# Tuning a nanobody against a PanZ-family protein

A glutamate on a surface loop stood out at this binding site, with several residues of the starting nanobody gathered around it. It belonged to the target, a PanZ acetyltransferase (GNAT) domain-containing protein from Gammaproteobacteria.

Target: MPVVAEIVSEPSAQDLIDLKKTYENQDDWLQKAVAGDDMVVAGRFNDRLVCAFVLRNEADHWVLEKLQVREITRRRGVARQTLNSALKTLGFERPISADLSNHPELTDLFTELGFEATNEKTYQWQP

Starting nanobody: EVQLVESGGGLVQAGGSLRLSCAASGFTSDDIKMTWYRQAPGKEREWVAAIITSGMAAYADSVKGRFTISRDNSKNTVYLQMNSLKPEDTAVYYCNVLEITRSNRVRFYWGQGTQVTVSS

Modelled complex:
């Protein structure tokens, strides 16, 4: 079964539990992320959320932040599947940028997904 | 057609209260997030508070404890109760709706705004 990406808009009680475990129980921050002006995107596998990231709303693009795989499924395959599913199926119409300065190990993954470097540390995907 | 109509703005003295309303219509999805933003002259637009269909709400730190967001799902109307108003709350307040369609696409709709002026 593949990991399928979805926008977290009306999380179930189980979805909130899964997200809290993904982000190590940062409850107050999570409520702001889901209800605020950010967009939370999550990967679902076997009816559980196993990966999530945040798209911060800028005027002309999104900023991808807080990419996290749930600890018990911590593998780059899960992050790849979640991002690939999101970019292919969720109909983003604006560029998505990511600052990989603190995560240089992710540059190959983002390049494979179609992100291109805009400087040494910042990568952007075009819709 | 989607329409957003804000109301309830006005002039109020510091320490006073106002209640804003945003009536939303024309959506075909149950999956919407309703948000208040504000923009003071010469400043960037900032989010203030948001609420999803289930009633989960979030607030900017600058208004927490003073503002309360609520919604009436039967009318697709969101309210912002603003208490203990300060001159720095002076802004045009905008209603925003984020709709997630059944094909998982995101749409944004904006109201025209309502002016709130807090005098000292």
């Amino acid at each position: 079964m593949p990991v399928v990406a979805e926008i977290v808009s009306e999380p179930s009680a189980q979805d909130l539990i899964d997200l809290k475990k993904t982000y190590e129980n940062q409850d107050d921050w999570l409520q702001k992320a889901v209800a605020g002006d950010d967009m939370v995107v999550a990967g679902r596998f076997n009816d559980r959320l196993v990966c999530a990231f945040v798209l911060r709303n800028e005027a002309d693009h999104w900023v991808l932040e807080k990419l996290q795989v749930r600890e018990i499924t911590r593998r780059r395959g899960v992050a790849r599947q979640t991002l690939n599913s999101a970019l292919k199926t969720l109909g983003f119409e604006r560029p998505i940028s990511a600052d990989l300065s603190n995560h240089p190990e992710l540059t190959d993954l983002f390049t494979e997904l179609g992100f291109e470097a805009t400087n040494e540390k910042t990568y952007q995907w075009q819709p | 057609e989607v329409q957003l109509v804000e109301s309830g703005g006005g002039l109020v003295q510091a320490g006073g209260s106002l209640r804003l309303s945003c009536a939303a219509s024309g959506f075909t999805s149950d999956d919407i997030k309703m948000t208040w933003y504000r923009q003071a002259p010469g400043k960037e637009r900032e989010w203030v508070a948001a609420i999803i269909t289930s009633g989960m709400a979030a607030y900017a730190d600058s208004v927490k404890g003073r503002f309360t967001i609520s919604r009436d799902n039967s009318k697709n109307t969101v309210y912002l109760q603003m208490n203990s108003l300060k001159p720095e709350d002076t802004a045009v307040y905008y209603c925003n709706v984020l709709e997630i369609t059944r094909s998982n696409r995101v749409r944004f709709y904006w109201g025209q705004g309502t002016q709130v002026t807090v005098s000292s």

Residues are numbered sequentially along each chain, not by an antibody scheme. The nanobody's CDR2 met that glutamate, Glu10, and the target helix around Gln31. CDR1 bonded to the backbone at the helix's end, while CDR3 covered a largely hydrophobic target patch including Ile7, Met39, Trp62 and Leu90. All structures and outcomes here were computed, and none was tested experimentally. Each mutant was built on the current lead, initially the starting nanobody, and compared with it.

## 1. K33R, I52F and F108T

Together, K33R, I52F and F108T were expected to reduce affinity sharply. Binder Lys33 had donated hydrogen bonds to the backbone of target Val34, Gly36 and Asp38, while binder Ile52 and Phe108 had rested against target Glu10 and Trp62, respectively. The mutant could not be placed reliably, so crowding at 33 and 52 and lost packing at 108 were only possible explanations. The starting nanobody remained the current lead.

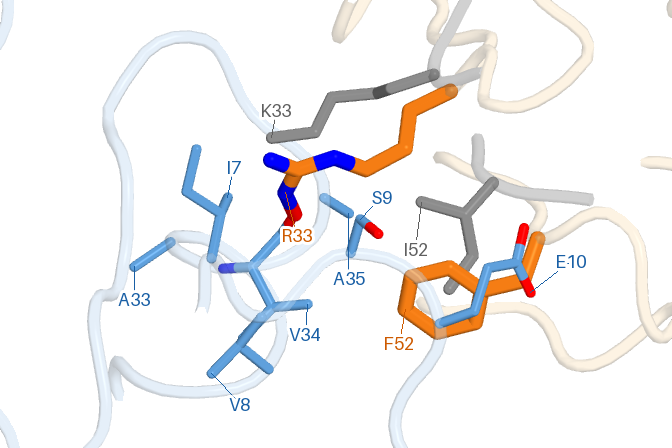
K33R and I52F near target Glu10, Val34 and Ala35, with old side chains gray, new ones orange and target residues blue. These views use one predicted model apiece and draw its polar contacts as dashes; the description keeps to bonds found in a majority of the models.

## 2. S54G and A58G

Predicted affinity fell with S54G and A58G, and neither was kept. Binder Ser54 had bonded to target Glu10 through its backbone, and binder Ala58 had touched target Lys32. No dependable complex emerged. Glycine could preserve a backbone bond, but these mutations removed a packing methyl group and may have loosened CDR2.

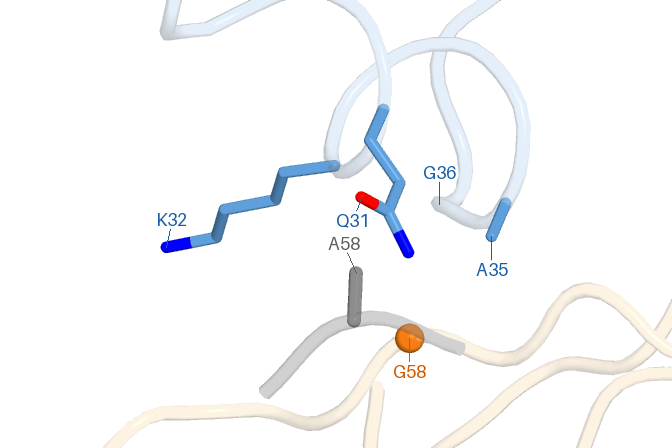
A58G beside target Gln31, Lys32 and Ala35.

## 3. K33V, A50K and R105L

The K33V, A50K and R105L mutant was expected to lose much of its affinity and was discarded. Its binding mode was uncertain, but valine could not reproduce the hydrogen bonds of binder Lys33, nor leucine the salt bridge from binder Arg105 to target Glu93. Binder Ala50 had only grazed target Ala35 and Gly36, where a long lysine may not have fitted.

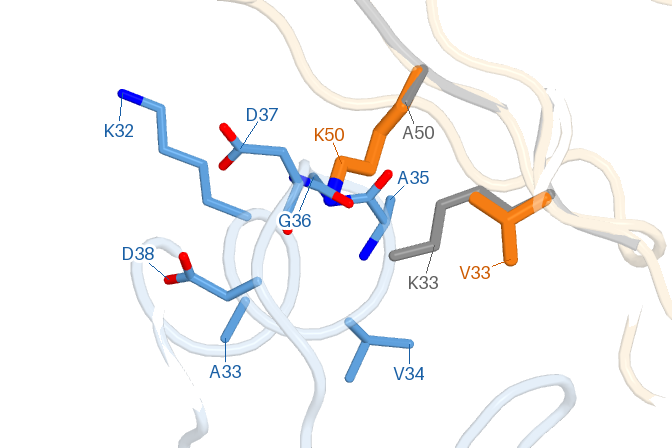
K33V and A50K overlaid on the earlier pose, near target Val34, Ala35, Gly36 and Asp38.

## 4. S54E and F108H

S54E with F108H was expected to reduce affinity greatly, leaving the current lead unchanged. No trustworthy arrangement was found. A glutamate replacing binder Ser54 may have repelled target Glu10, and histidine offered target Trp62 a smaller, more polar ring than binder Phe108 had.

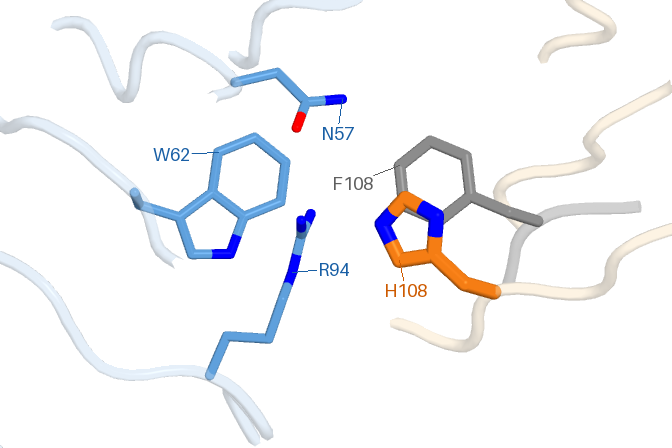
F108H with target Asn57, Trp62 and Arg94.

## 5. K33R and M56D

Pairing K33R with M56D brought a large predicted loss of affinity, and both were dropped. Binder Met56 had lain against target Leu16, Gln31 and Val34, a partly greasy surface likely to disfavor aspartate. Arginine kept the charge of binder Lys33, but its broad, flat tip may have matched the target's backbone oxygens poorly. The new contacts could not be established.

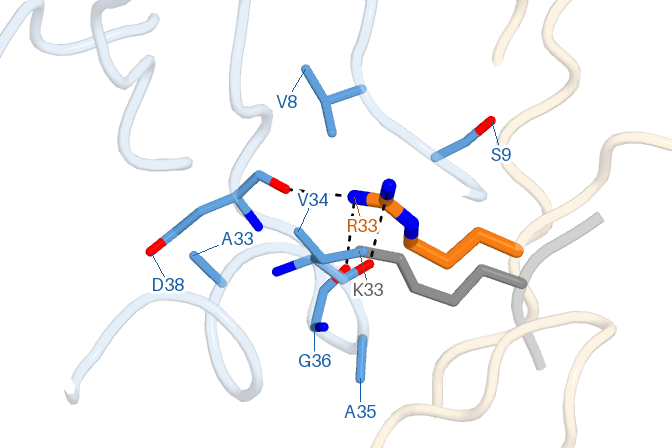
K33R near target Val34, Gly36 and Asp38.

## 6. K33E and Y59R

K33E and Y59R were expected to weaken binding severely and were not adopted. Although the mutant's placement was unclear, a carboxylate at binder position 33 would face backbone oxygens with no hydrogen to donate. Binder Tyr59 had scarcely reached target Lys32, and arginine there may have added repulsion.

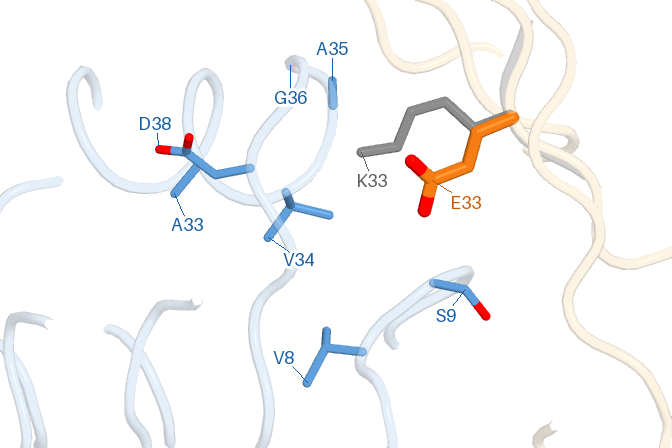
K33E superimposed on the earlier pose beside target Val34, Gly36 and Asp38.

## 7. I51N, S103I and N104R

With I51N, S103I and N104R, expected affinity dropped steeply, so the current lead stayed. Binder Asn104 had packed against target Leu90, whereas binder Ile51 and Ser103 had merely brushed target Ala35 and Thr89. These modest contacts did not explain so large a loss, and the mutant gave no reliable structure to inspect.

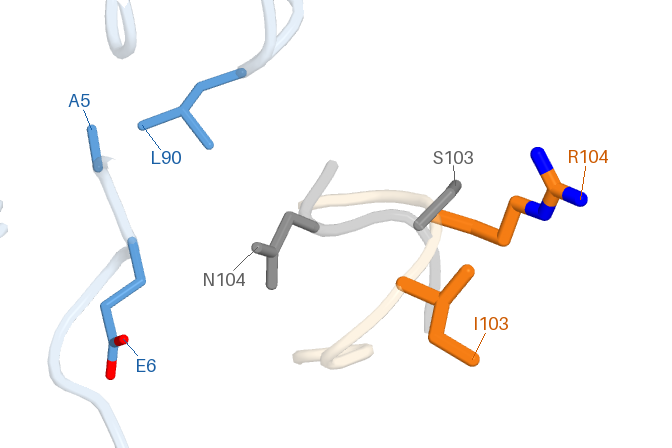
N104R and S103I laid onto the earlier pose, near target Ala5, Glu6 and Leu90.

## 8. T53R and N104K

T53R and N104K were expected to enhance affinity, and this mutant became the current lead. Binder Arg53 kept the backbone hydrogen bond to target Glu10 but gave up the one from threonine's side chain. Binder Lys104 only skimmed target Thr89 and Leu90, where asparagine had packed on the latter.

Elsewhere, binder Ile52 replaced Lys33 in packing against target Ala35, and binder Phe108 gained contact with target Arg94. Added positive charge may have suited this acidic target, though no new salt bridge appeared and neither mutation could be credited alone.

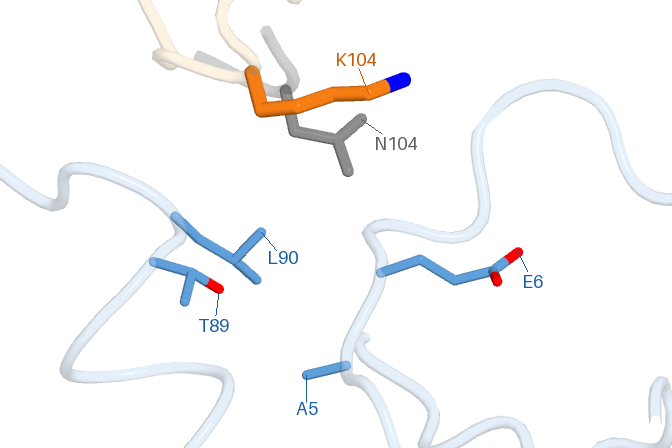
N104K with target Glu6, Thr89 and Leu90.

## 9. I52F and L98M

Introducing I52F and L98M was expected to cut affinity heavily, and the pair was set aside. Binder Ile52 had nestled among target Glu10, Val34 and Ala35, and binder Leu98 against target Met39. No convincing complex formed in the prediction. As in mutant 1, a ring may have been too bulky at 52, although the methionine could also have contributed.

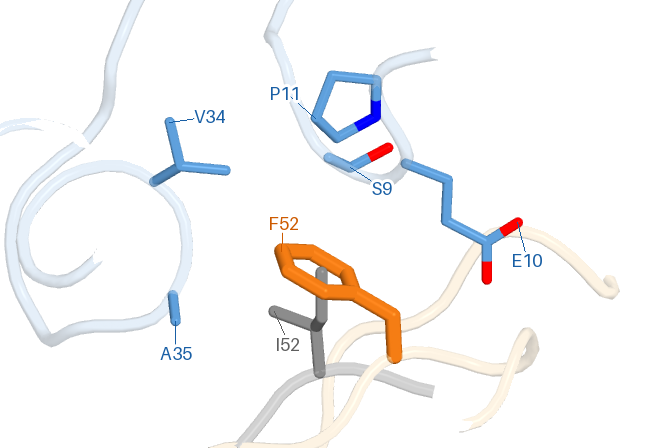
I52F among target Glu10, Val34 and Ala35.

## 10. I52N, R102E and R105Y

The combination of I52N, R102E and R105Y raised the expected affinity, and all three passed into the current lead. Binder Asn52 still packed against target Glu10 and added a hydrogen bond to the backbone of target Ser9, suggesting that a compact polar group suited this spot.

Binder Tyr105 traded arginine's salt bridge with target Glu93 for packing against Gly91 and Glu93. Binder position 102 made no lasting contact before or after. Meanwhile, binder Lys104 formed a backbone-to-backbone bond with target Gly91, and binder Phe108 reached target Asn57.

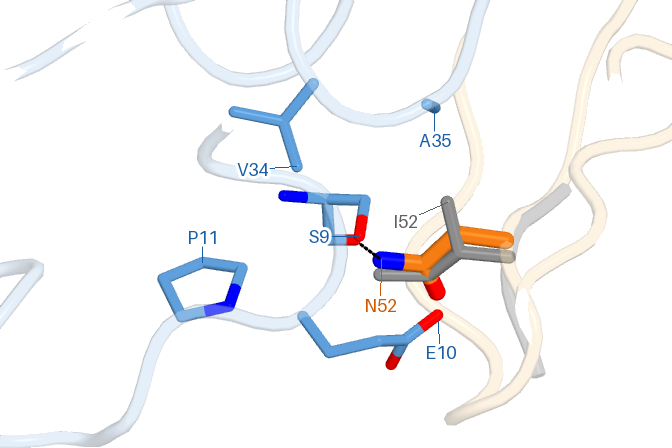
I52N beside target Ser9, Glu10 and Val34.

## 11. S54N and F108D

S54N and F108D were expected to reduce affinity markedly, and the mutant was rejected. Binder Ser54 had by now bonded to target Glu10 through both backbone and hydroxyl, but asparagine hardly touched it. Glu10 also lost its packing with binder Asn52 and its bond to the backbone of binder Arg53, which formed a salt bridge with it instead.

Binder Asp108 exchanged packing against target Asn57, Trp62 and Arg94 for a hydrogen bond to Asn57 and a salt bridge with Arg94. The new charge pairs apparently did not offset the close contacts lost.

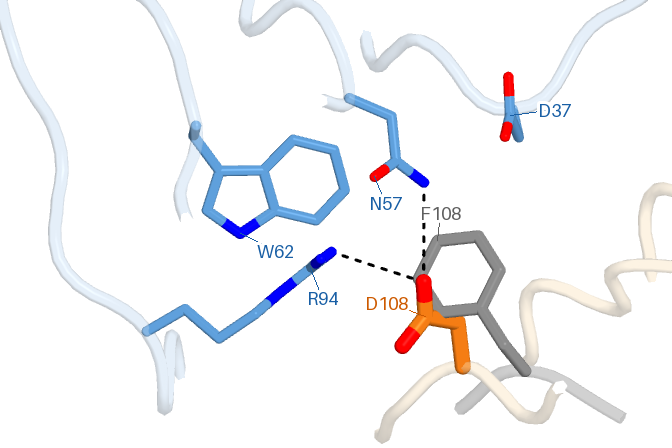
F108D with target Asn57, Trp62 and Arg94.

## 12. N52Y and F108V

For N52Y with F108V, the prediction was far weaker binding, so neither went forward. The mutant's position on the target was unresolved. Tyrosine probably crowded the space where binder Asn52 had bonded to target Ser9, and valine offered less surface than binder Phe108 to target Asn57, Trp62 and Arg94.

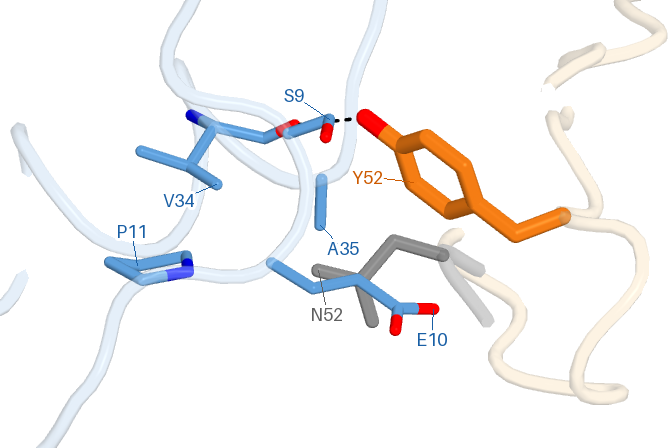
N52Y near target Ser9, Glu10 and Ala35.

## 13. L98N and F108D

L98N and F108D were expected to enhance affinity, making this mutant the current lead. Binder Asn98 retained leucine's contact with target Asp37 and also met Met39, while binder Asp108 had no stable target partner in place of phenylalanine's packing.

The surrounding interface shifted. Binder Lys33 gained a hydrogen bond to the backbone of target Ala33, binder Asn52 gained one to target Glu10, and binder Ser103 met target Glu6. Binder Lys104 lost its bond to target Gly91, and binder Tyr105 left target Gly91 and Glu93 for Met39, Trp62 and Phe92, perhaps standing in for the missing phenylalanine. Mutant 11 had carried F108D on the same parent, so the accompanying mutation mattered: S54N may have hurt, L98N may have helped, or both.

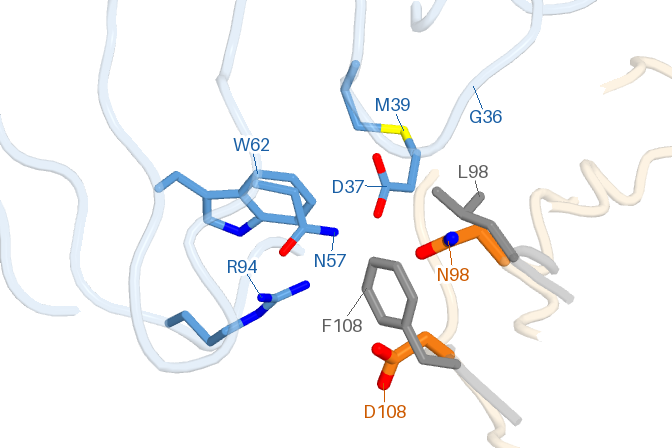
L98N and F108D with target Asp37, Met39, Trp62 and Arg94.

## 14. S54R and S103N

S54R plus S103N lowered predicted affinity drastically, and the current lead was retained. Arginine removed the hydroxyl through which binder Ser54 had bonded to target Glu10, and may have been too large despite its complementary charge. Binder Ser103 had touched target Glu6 and paired backbones with target Ile7. Asparagine might have disturbed that fit, but the modelled complex was too uncertain to tell.

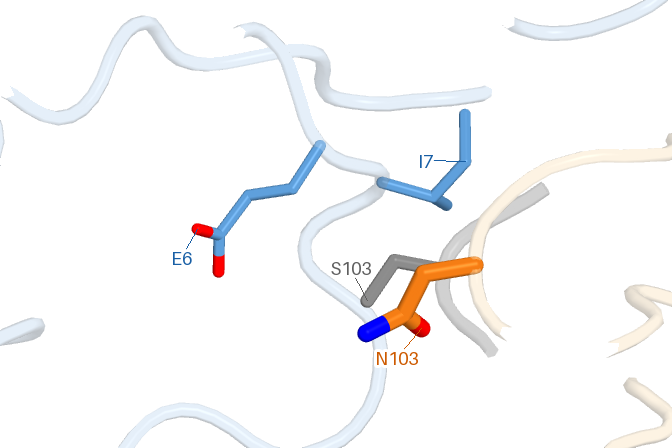
S103N next to target Glu6 and Ile7.

## 15. K104L and Y105W

K104L and Y105W were expected to reduce affinity substantially and were not kept. Binder Lys104 had leaned on target Leu90. Binder Tyr105 had packed against target Met39, Trp62 and Phe92, paired backbones with Leu90 and hydrogen-bonded to Arg94. Tryptophan, larger and lacking the hydroxyl, plausibly upset this arrangement, though no credible pose was available to show it.

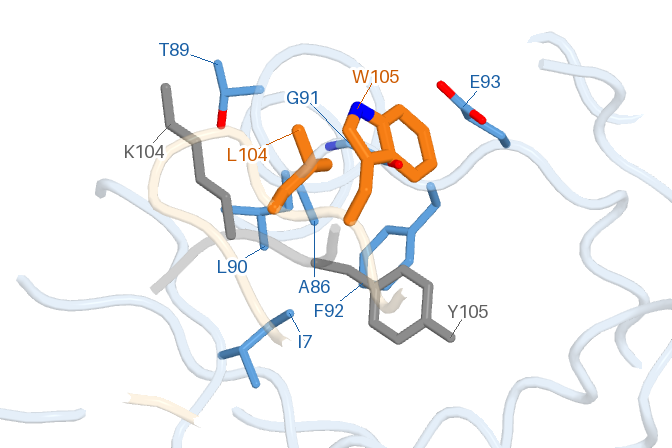
Y105W and K104L overlaid on the earlier pose, near target Ile7, Leu90 and Phe92.

## The final design

Mutant 13 was the best design overall, with far higher predicted affinity than the start and a confidently modelled interface. It carried I52N, T53R, L98N, R102E, N104K, R105Y and F108D.

Final nanobody: EVQLVESGGGLVQAGGSLRLSCAASGFTSDDIKMTWYRQAPGKEREWVAAINRSGMAAYADSVKGRFTISRDNSKNTVYLQMNSLKPEDTAVYYCNVNEITESKYVRDYWGQGTQVTVSS

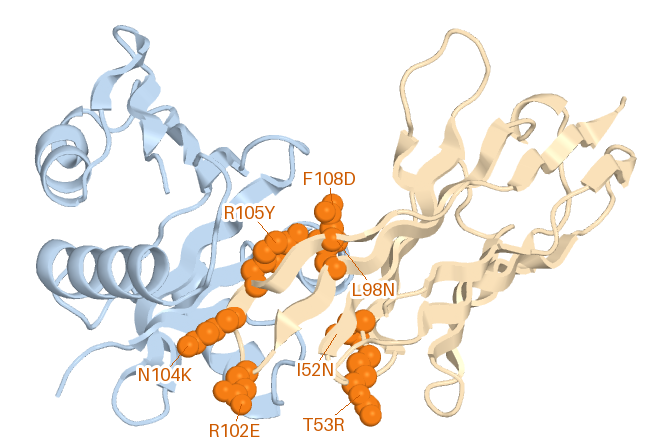
The whole final complex, with the target pale blue, the binder pale orange and side chains that differ from the start as orange spheres.

## What this target wants from a binder

The predictions favored lysine at binder position 33, donating hydrogen bonds to the target backbone around Val34 and Gly36. Around target Glu10 they favored compact polar side chains, binder Asn52 and Ser54, supported by the backbone of Arg53. Binder Met56 and Ala58 supplied nonpolar packing along the target helix. In CDR3, the preferred design placed Asn98 and Ile100 against target Met39, a small Ser103 beside the target strand at Ile7, and Tyr105 on the patch around target Trp62, its hydroxyl bonding to Arg94.

The predictions argued against replacing binder Lys33, even with arginine, against aromatic rings at 52, and against either glycine or larger side chains at 54. Every mutant combined mutations, so these preferences remained inferences. Overall, snug packing and well-placed hydrogen bonds appeared to count for more than added salt bridges.